The target is a DUF951 domain-containing protein from Chloroflexota.

Target sequence: MAIIIDIGAKIQLKKPHPCGSYDWIVTRLGSDIGLLCVLCNRRIMLSRSQLDRRIKEIASNNQDSIAGE

Starting binder sequence: GEIIYYIDEDYARLIQELKSGSKLIVSLFQEKNSAVIGLLIIDKNGNRKYYEEEIKKSKFSKEEKKEILREFRRKMLKKKGLLYLLQ

Modelled complex:
Amino acid sequence: MAIIIDIGAKIQLKKPHPCGSYDWIVTRLGSDIGLLCVLCNRRIMLSRSQLDRRIKEIASNNQDSIAGE
Amino acid sequence: GEIIYYIDEDYARLIQELKSGSKLIVSLFQEKNSAVIGLLIIDKNGNRKYYEEEIKKSKFSKEEKKEILREFRRKMLKKKGLLYLLQ
Repeated sequence: MAIIIDIGAKIQLKKPHPCGSYDWIVTRLGSDIGLLCVLCNRRIMLSRSQLDRRIKEIASNNQDSIAGE
Repeated sequence: GEIIYYIDEDYARLIQELKSGSKLIVSLFQEKNSAVIGLLIIDKNGNRKYYEEEIKKSKFSKEEKKEILREFRRKMLKKKGLLYLLQ
């Protein structure tokens, strides 16, 4: 996915970190993408392909979503 | 309480609700060259305890994922003196 991501951008992934958070801050750009978990501050590295498969949203937290139960 | 598994290609989770009202969530999160396995405990008041370890392996079979989740749950509860939560 050829999305525009800057260092410092907030992104959401489809699946949460084990600590429960879906939200990450981009800390590194390159062939590997560095992310910082917003809730627990753990840093991880994903390959570009891993990020492409897992990303849900970039820099958007104001959209309404249908809550499922 | 009963254990519920959720297993996906890059992700795995074990959920157990306890008699005390606490909820245990064990998750395996795969990274490029490693994985994080974590135990999140949420008590009935919403207080959270979180413990994690790094695994120097990033690819797992479905069977391995289930076993790793069960083993980590027991190992970490034992290490932290929290096995009583399973009673």

All structures and outcomes here are computed predictions, and none was measured in an experiment.

The first variant paired Y6->D on the binder's first strand with L40->R on its fourth. Y6 had lain against the target's K15 and hydrogen-bonded to it, while L40 only grazed the target's P18, C19 and G20. The predicted effect was positive, and this became the running best. D6 formed a salt bridge with K15, and R40 lay along C19 and G20, hydrogen-bonding to the P18 backbone. The binder's V36 also settled against P18, and its Y50 bonded to the C19 backbone. Either charge pairing or a better grip on this target loop could explain the gain.

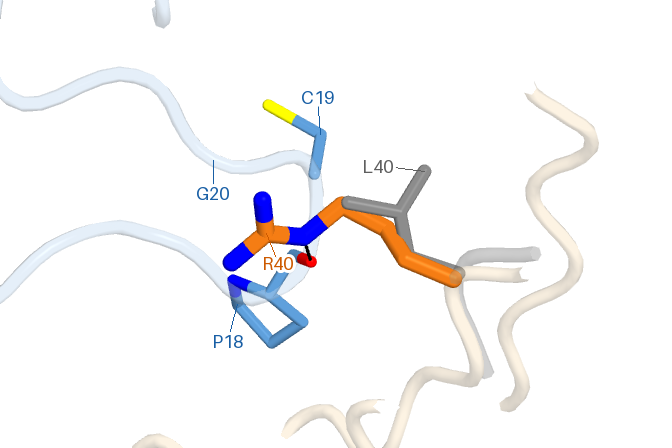
L40->R beside target P18, C19 and G20, with the old side chain in gray, the new one in orange and target residues in blue. Here and below, any dashes link polar atoms that lie close in one sampled model; the text goes by what most predictions agree on, which may be fewer bonds.

Next came I37->V on strand 4 and E52->W on strand 5. I37 had no lasting target contact, whereas E52 made a salt bridge with the target's R42. The variant scored above the running best, and both substitutions were kept. V37 still had no steady partner, and W52 rested against R42. An aromatic ring suits arginine's flat, charged end, making tryptophan the likelier contributor, though it was not tested alone.

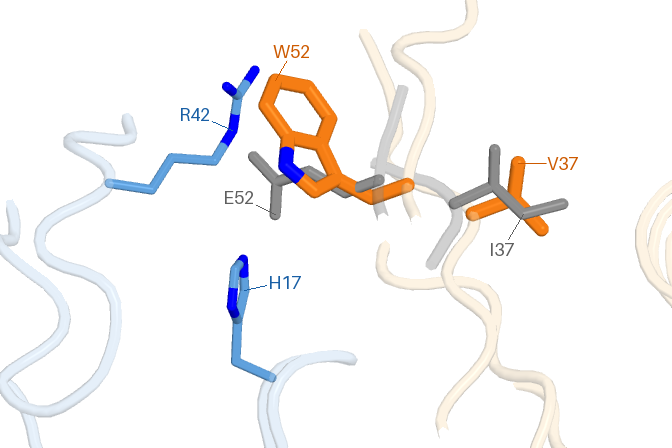
E52->W and I37->V, shown with target H17 and R42.

E9->H and D10->E changed neighbors in a binder loop. E9 had only brushed the target's R53, while D10 formed salt bridges with both R53 and R54. The pair was predicted to weaken binding greatly and was dropped. No reliable placement on the target emerged. Removing one acid and lengthening another may have spoiled the match to the two arginines.

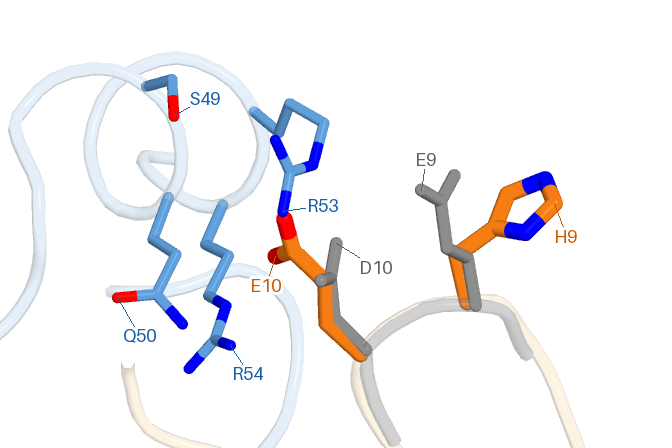
E9->H and D10->E overlaid on the earlier pose, near target Q50, R53 and R54.

On strand 4, V36->D replaced a valine that sat against the target's P18 and R42. This was a better predicted binder and took over as the running best. D36 kept the P18 contact, hydrogen-bonded to the target's H17 and formed a salt bridge with R42, although the binder's E31 lost its own bridge to that arginine. A short acid probably suited the spot by engaging polar groups that valine could not.

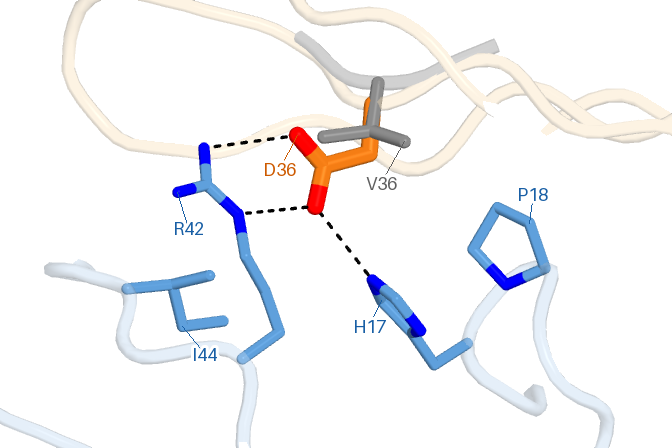
V36->D among target H17, P18, R42 and I44.

E9->L altered the loop glutamate, which by now had a salt bridge with the target's R53. The variant scored far below the running best. Its position on the target was uncertain, but leucine cannot pair with arginine's charge, so the missing acid is a plausible cause.

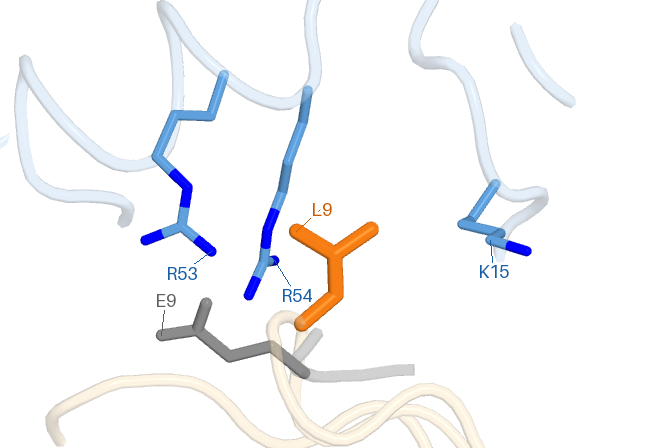
E9->L with target K15, R53 and R54.

Another variant combined E9->D, shortening that partner of R53, with G38->F on strand 4, where glycine had scarcely reached the target's P18. The predicted effect was strongly negative, with no dependable arrangement of the complex. Aspartate might have fallen short of R53, or phenylalanine might have crowded the loop around P18. The two effects could not be separated.

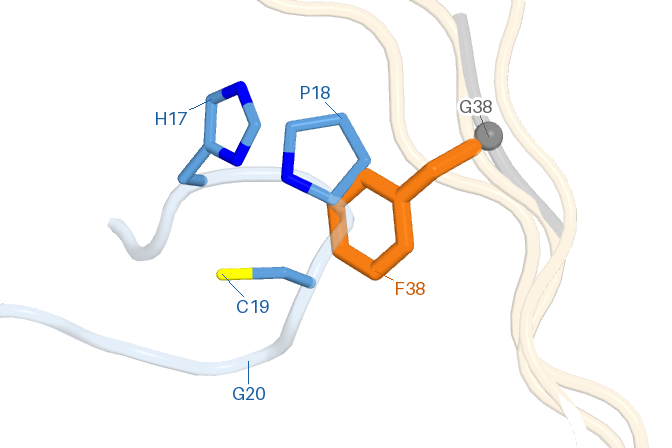
G38->F overlaid on the earlier pose, beside target H17, P18, C19 and G20.

D36->E lengthened the binder acid that touched the target's H17, P18 and R42. It was inferior by the score, so aspartate stayed. E36 still bonded to H17 and R42, but leaned on H17 in place of P18. Elsewhere in the binder, S27 gained contact with P18 and E54 lost a salt bridge to R42. Since the charge was unchanged, the extra length probably made for a less comfortable fit.

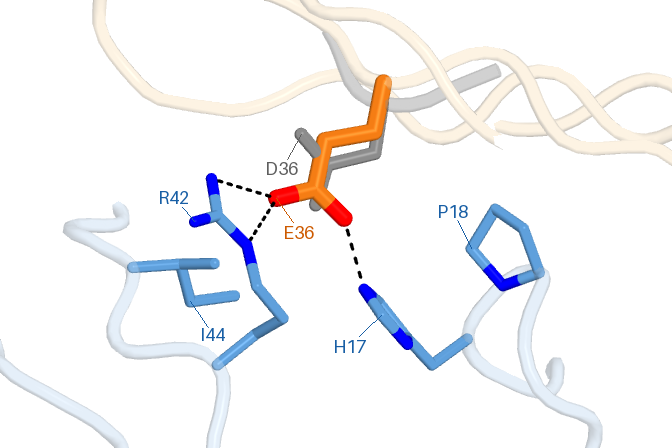
D36->E with target H17, P18, R42 and I44.

D6->H was then tried with F29->Y. D6 had paired with the target's K15, and F29, on strand 3, nestled among the target's L13, P16, H17, P18, W24 and I44. The result was a much poorer predicted binder that could not be placed with confidence. That largely nonpolar pocket may have had no room for a hydroxyl, though losing the acid at position 6 could also have mattered.

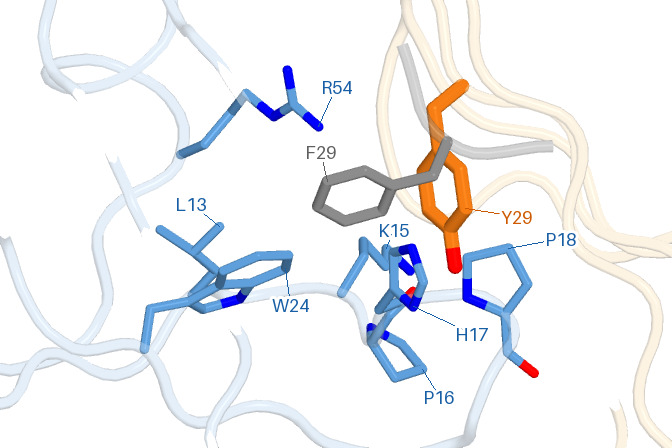
F29->Y overlaid on the earlier pose, among target L13, P16, H17, P18 and W24.

On strand 2, Y11->R replaced a tyrosine lying against the target's K15 and P16. It was predicted to weaken binding sharply. There was no trustworthy complex to inspect, but repulsion between the new arginine and K15 is a reasonable guess.

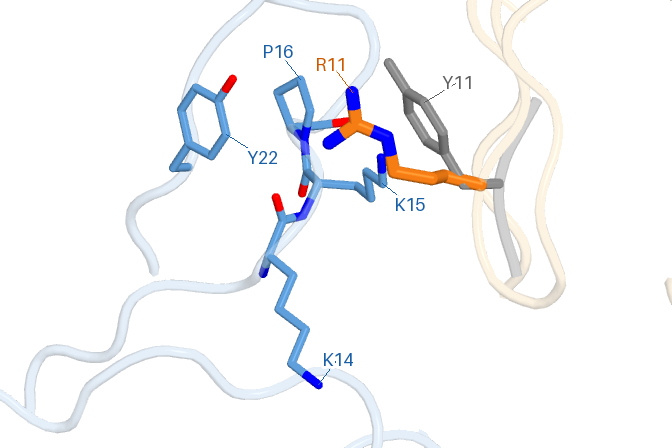
Y11->R overlaid on the earlier pose, near target K14, K15, P16 and Y22.

E9->T put a small polar residue in place of the glutamate paired with the target's R53. This variant fell far below the running best in score and had no well-defined binding position. Together with the leucine result, it suggested that position 9 needed glutamate's charge, and perhaps its reach, with polarity alone being insufficient.

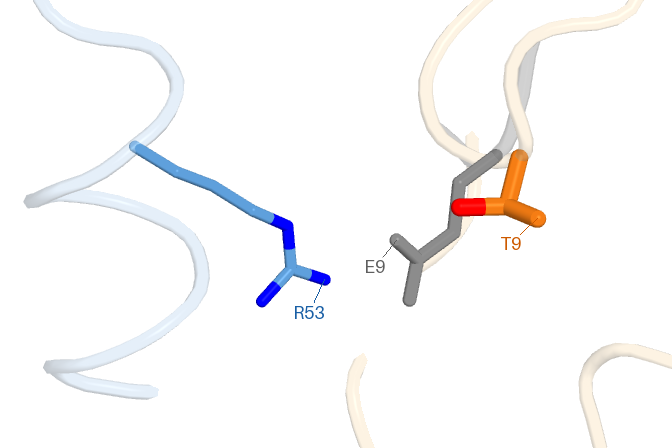
E9->T overlaid on the earlier pose, next to target R53.

Y11->D revisited the tyrosine that rested on the target's K15 and P16. Predicted binding was about the same, and the running best kept Y11. D11 touched only K15, while the binder's E9, S27 and F29 added contacts with the target's R53, P18 and R54, respectively. The ring thus seemed dispensable, which supports the idea that arginine's trouble here was its positive charge.

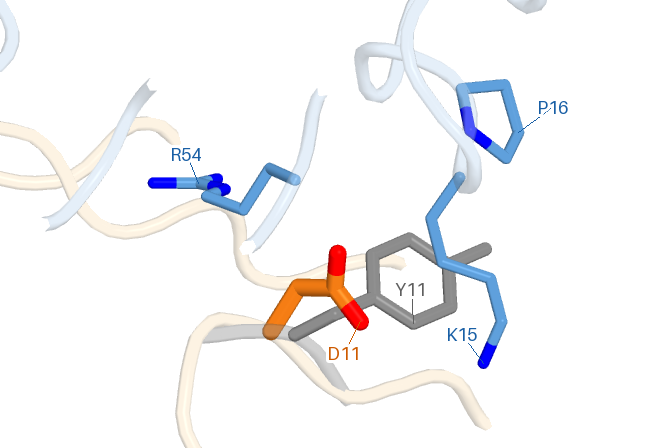
Y11->D with target K15, P16 and R54.

D10->E returned alongside S27->R on strand 3. D10 had bridged the target's R53 and R54, and S27 made only glancing contact with the target's P18. By the score, the pair was far inferior, and no convincing complex formed. A bulky arginine may not have fitted where serine sat, although the longer acid could share the blame.

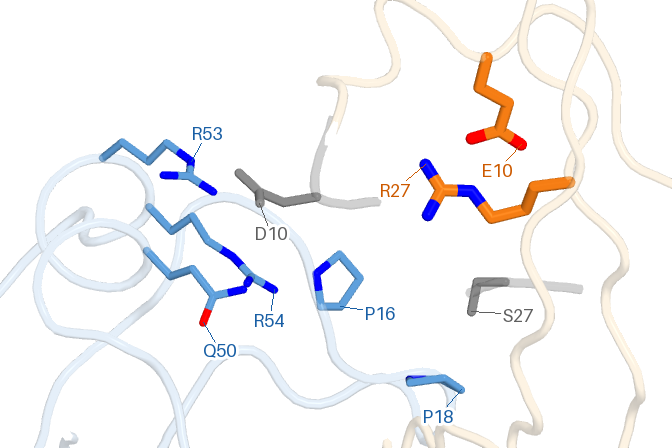
D10->E and S27->R overlaid on the earlier pose, near target P18, R53 and R54.

The same D10->E, at the acid facing R53 and R54, was also combined with Q30->W. Q30, on strand 3, had used its backbone to hydrogen-bond to the target's R54. The predicted effect was negative, and neither substitution was kept. E10 retained both salt bridges and W30 the backbone bond, so the local contacts did not explain the decline. Farther off, the binder's E31 gained a bond to the target's M45 backbone, but its D6 lost the bridge to target K15 and its K32 lost touch with target L46. Because E10 allowed a defined complex here, its earlier companions H9 and R27 probably contributed to those larger losses.

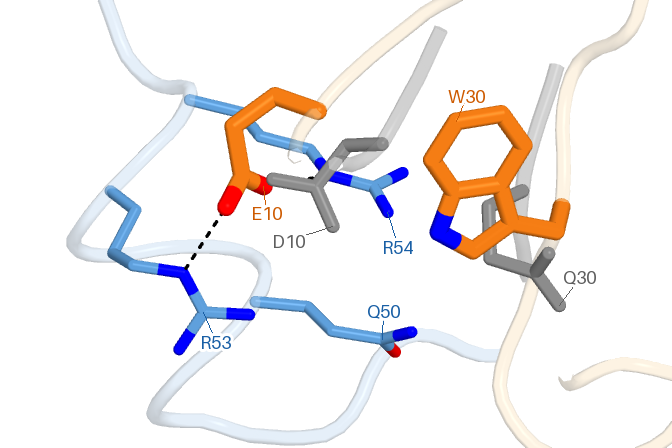
D10->E and Q30->W with target Q50, R53 and R54.

F29->Q and D36->W changed two strand positions together: the phenylalanine in the target's nonpolar pocket and the aspartate bonded to the target's H17 and R42. This made a far poorer predicted binder, whose placement was unresolved. Glutamine would probably fill the pocket poorly, and tryptophan would bring bulk without the acid's charge. Either might have been enough.

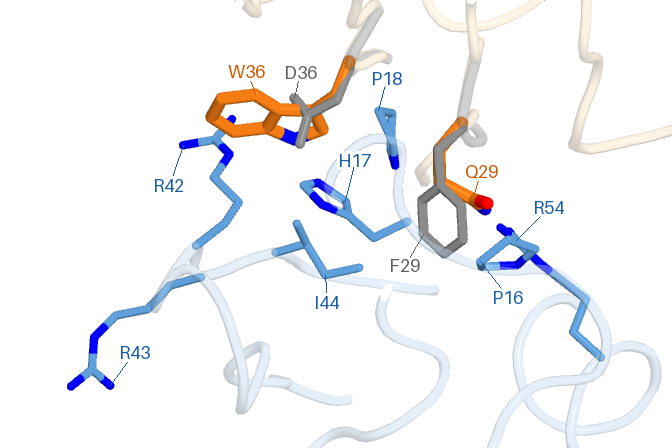
F29->Q and D36->W overlaid on the earlier pose, around target P16, H17, P18, R42 and I44.

D6->E lengthened the partner of the target's K15, while R48->M on strand 5 replaced an arginine hydrogen-bonded to the target's C19 backbone. The variant scored about level with the running best and was not adopted. E6 had no steady contact, M48 hardly reached C19, and the binder's R40 and Y50 lost their bonds to the target backbone. New contacts may have compensated, as the binder's E31, D36 and Y50 added interactions with the target's R42, H17 and C40, respectively.

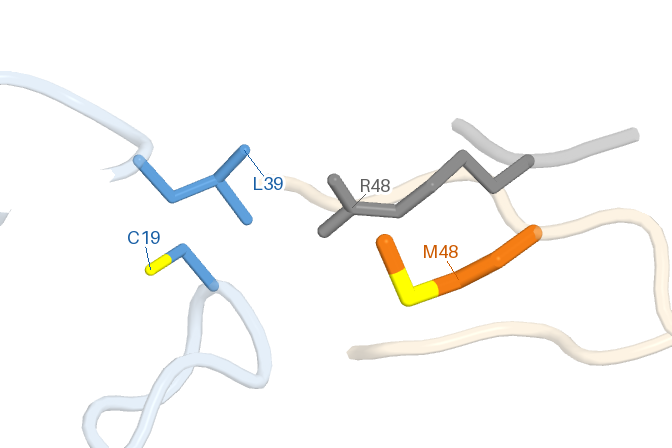
R48->M beside target C19 and L39.

R40->K and Y50->Q both faced the target's P18 to G20 loop. The binder's R40 had bonded to the P18 backbone and lain along C19 and G20, while its Y50, on strand 5, covered P18 and C19 and bonded to the C19 backbone. The pair was predicted to weaken binding and was set aside. The new glutamine held on to C19 but not P18, the lysine found no stable partner, and the binder's R48 lost its bond to C19. Added contacts with the target's H17 and R42 apparently did not make up for the looser hold on the loop.

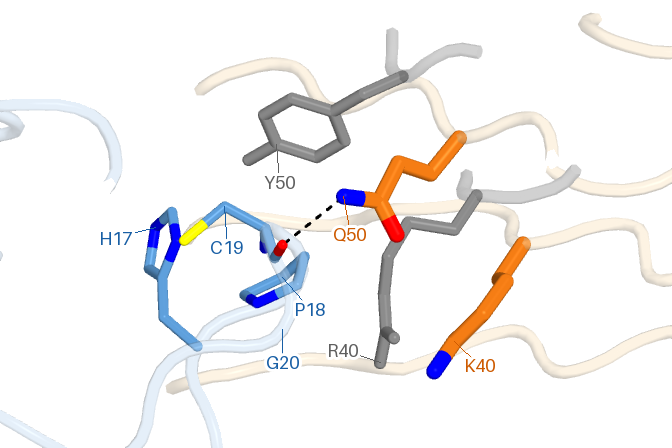
R40->K and Y50->Q along target H17, P18, C19 and G20.

D6->Y restored the starting tyrosine in place of the acid paired with the target's K15, and K32->A trimmed a loop lysine. The binder's K32 had formed a salt bridge with the target's D32, touched its L46 and shared a backbone-to-backbone hydrogen bond with its M45. The variant scored far below the running best, with no reliable docking position. Y6 had been compatible with a defined interface at the start, so suspicion falls on the lost lysine side chain, though no variant isolated it.

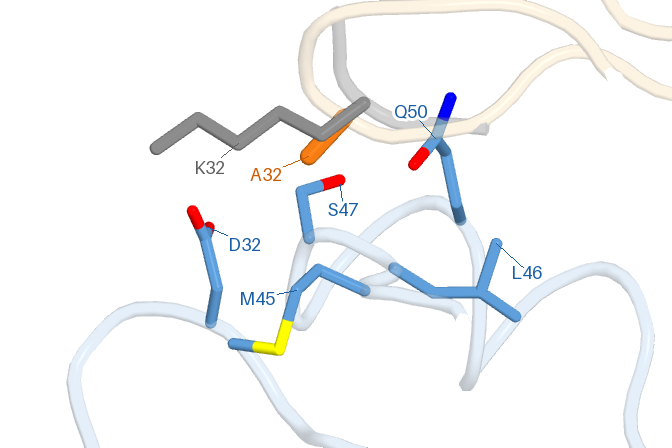
K32->A with target D32, M45, L46, S47 and Q50.

The best design overall was the one reached with V36->D, which also carried Y6->D, I37->V, L40->R and E52->W. It was a far better predicted binder than the start, and its interface was modelled with confidence.

Final binder sequence: GEIIYDIDEDYARLIQELKSGSKLIVSLFQEKNSADVGLRIIDKNGNRKYYWEEIKKSKFSKEEKKEILREFRRKMLKKKGLLYLLQ

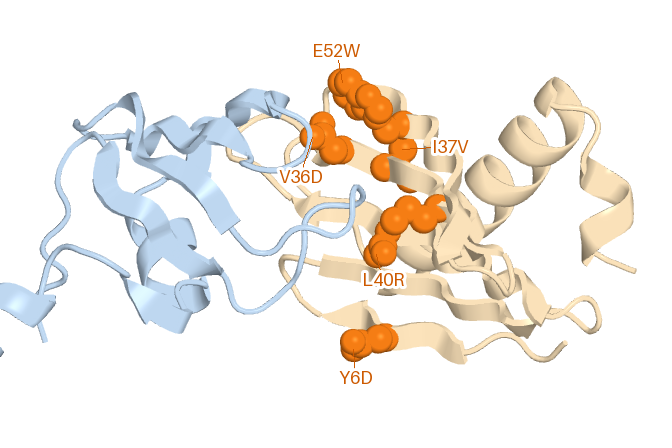
The whole final complex, with the target in pale blue, the binder in pale orange and side chains that differ from the start as orange spheres.

For this target, the predictions favor acids of suitable length facing its arginines: glutamate at binder position 9 for R53, aspartate at 10 for R53 and R54, and aspartate at 36 for R42 and nearby H17. Positions 9 and 36 have the clearest support, since each was changed alone. Paired substitutions suggest keeping the binder's F29 in the nonpolar pocket, K32 opposite the target's D32, W52 against the target's R42, and R40 and Y50 along the exposed backbone of the target's P18 and C19. Binder positions 6, 11 and 48 appear more forgiving.

The predictions disfavor removing the acid at binder position 9, lengthening the one at 36, or putting arginine at 11 beside the target's K15. Less certainly, they also argue against a longer acid at 10, polar groups at 29, and bulky side chains at 27 or 38, close to the target's P18.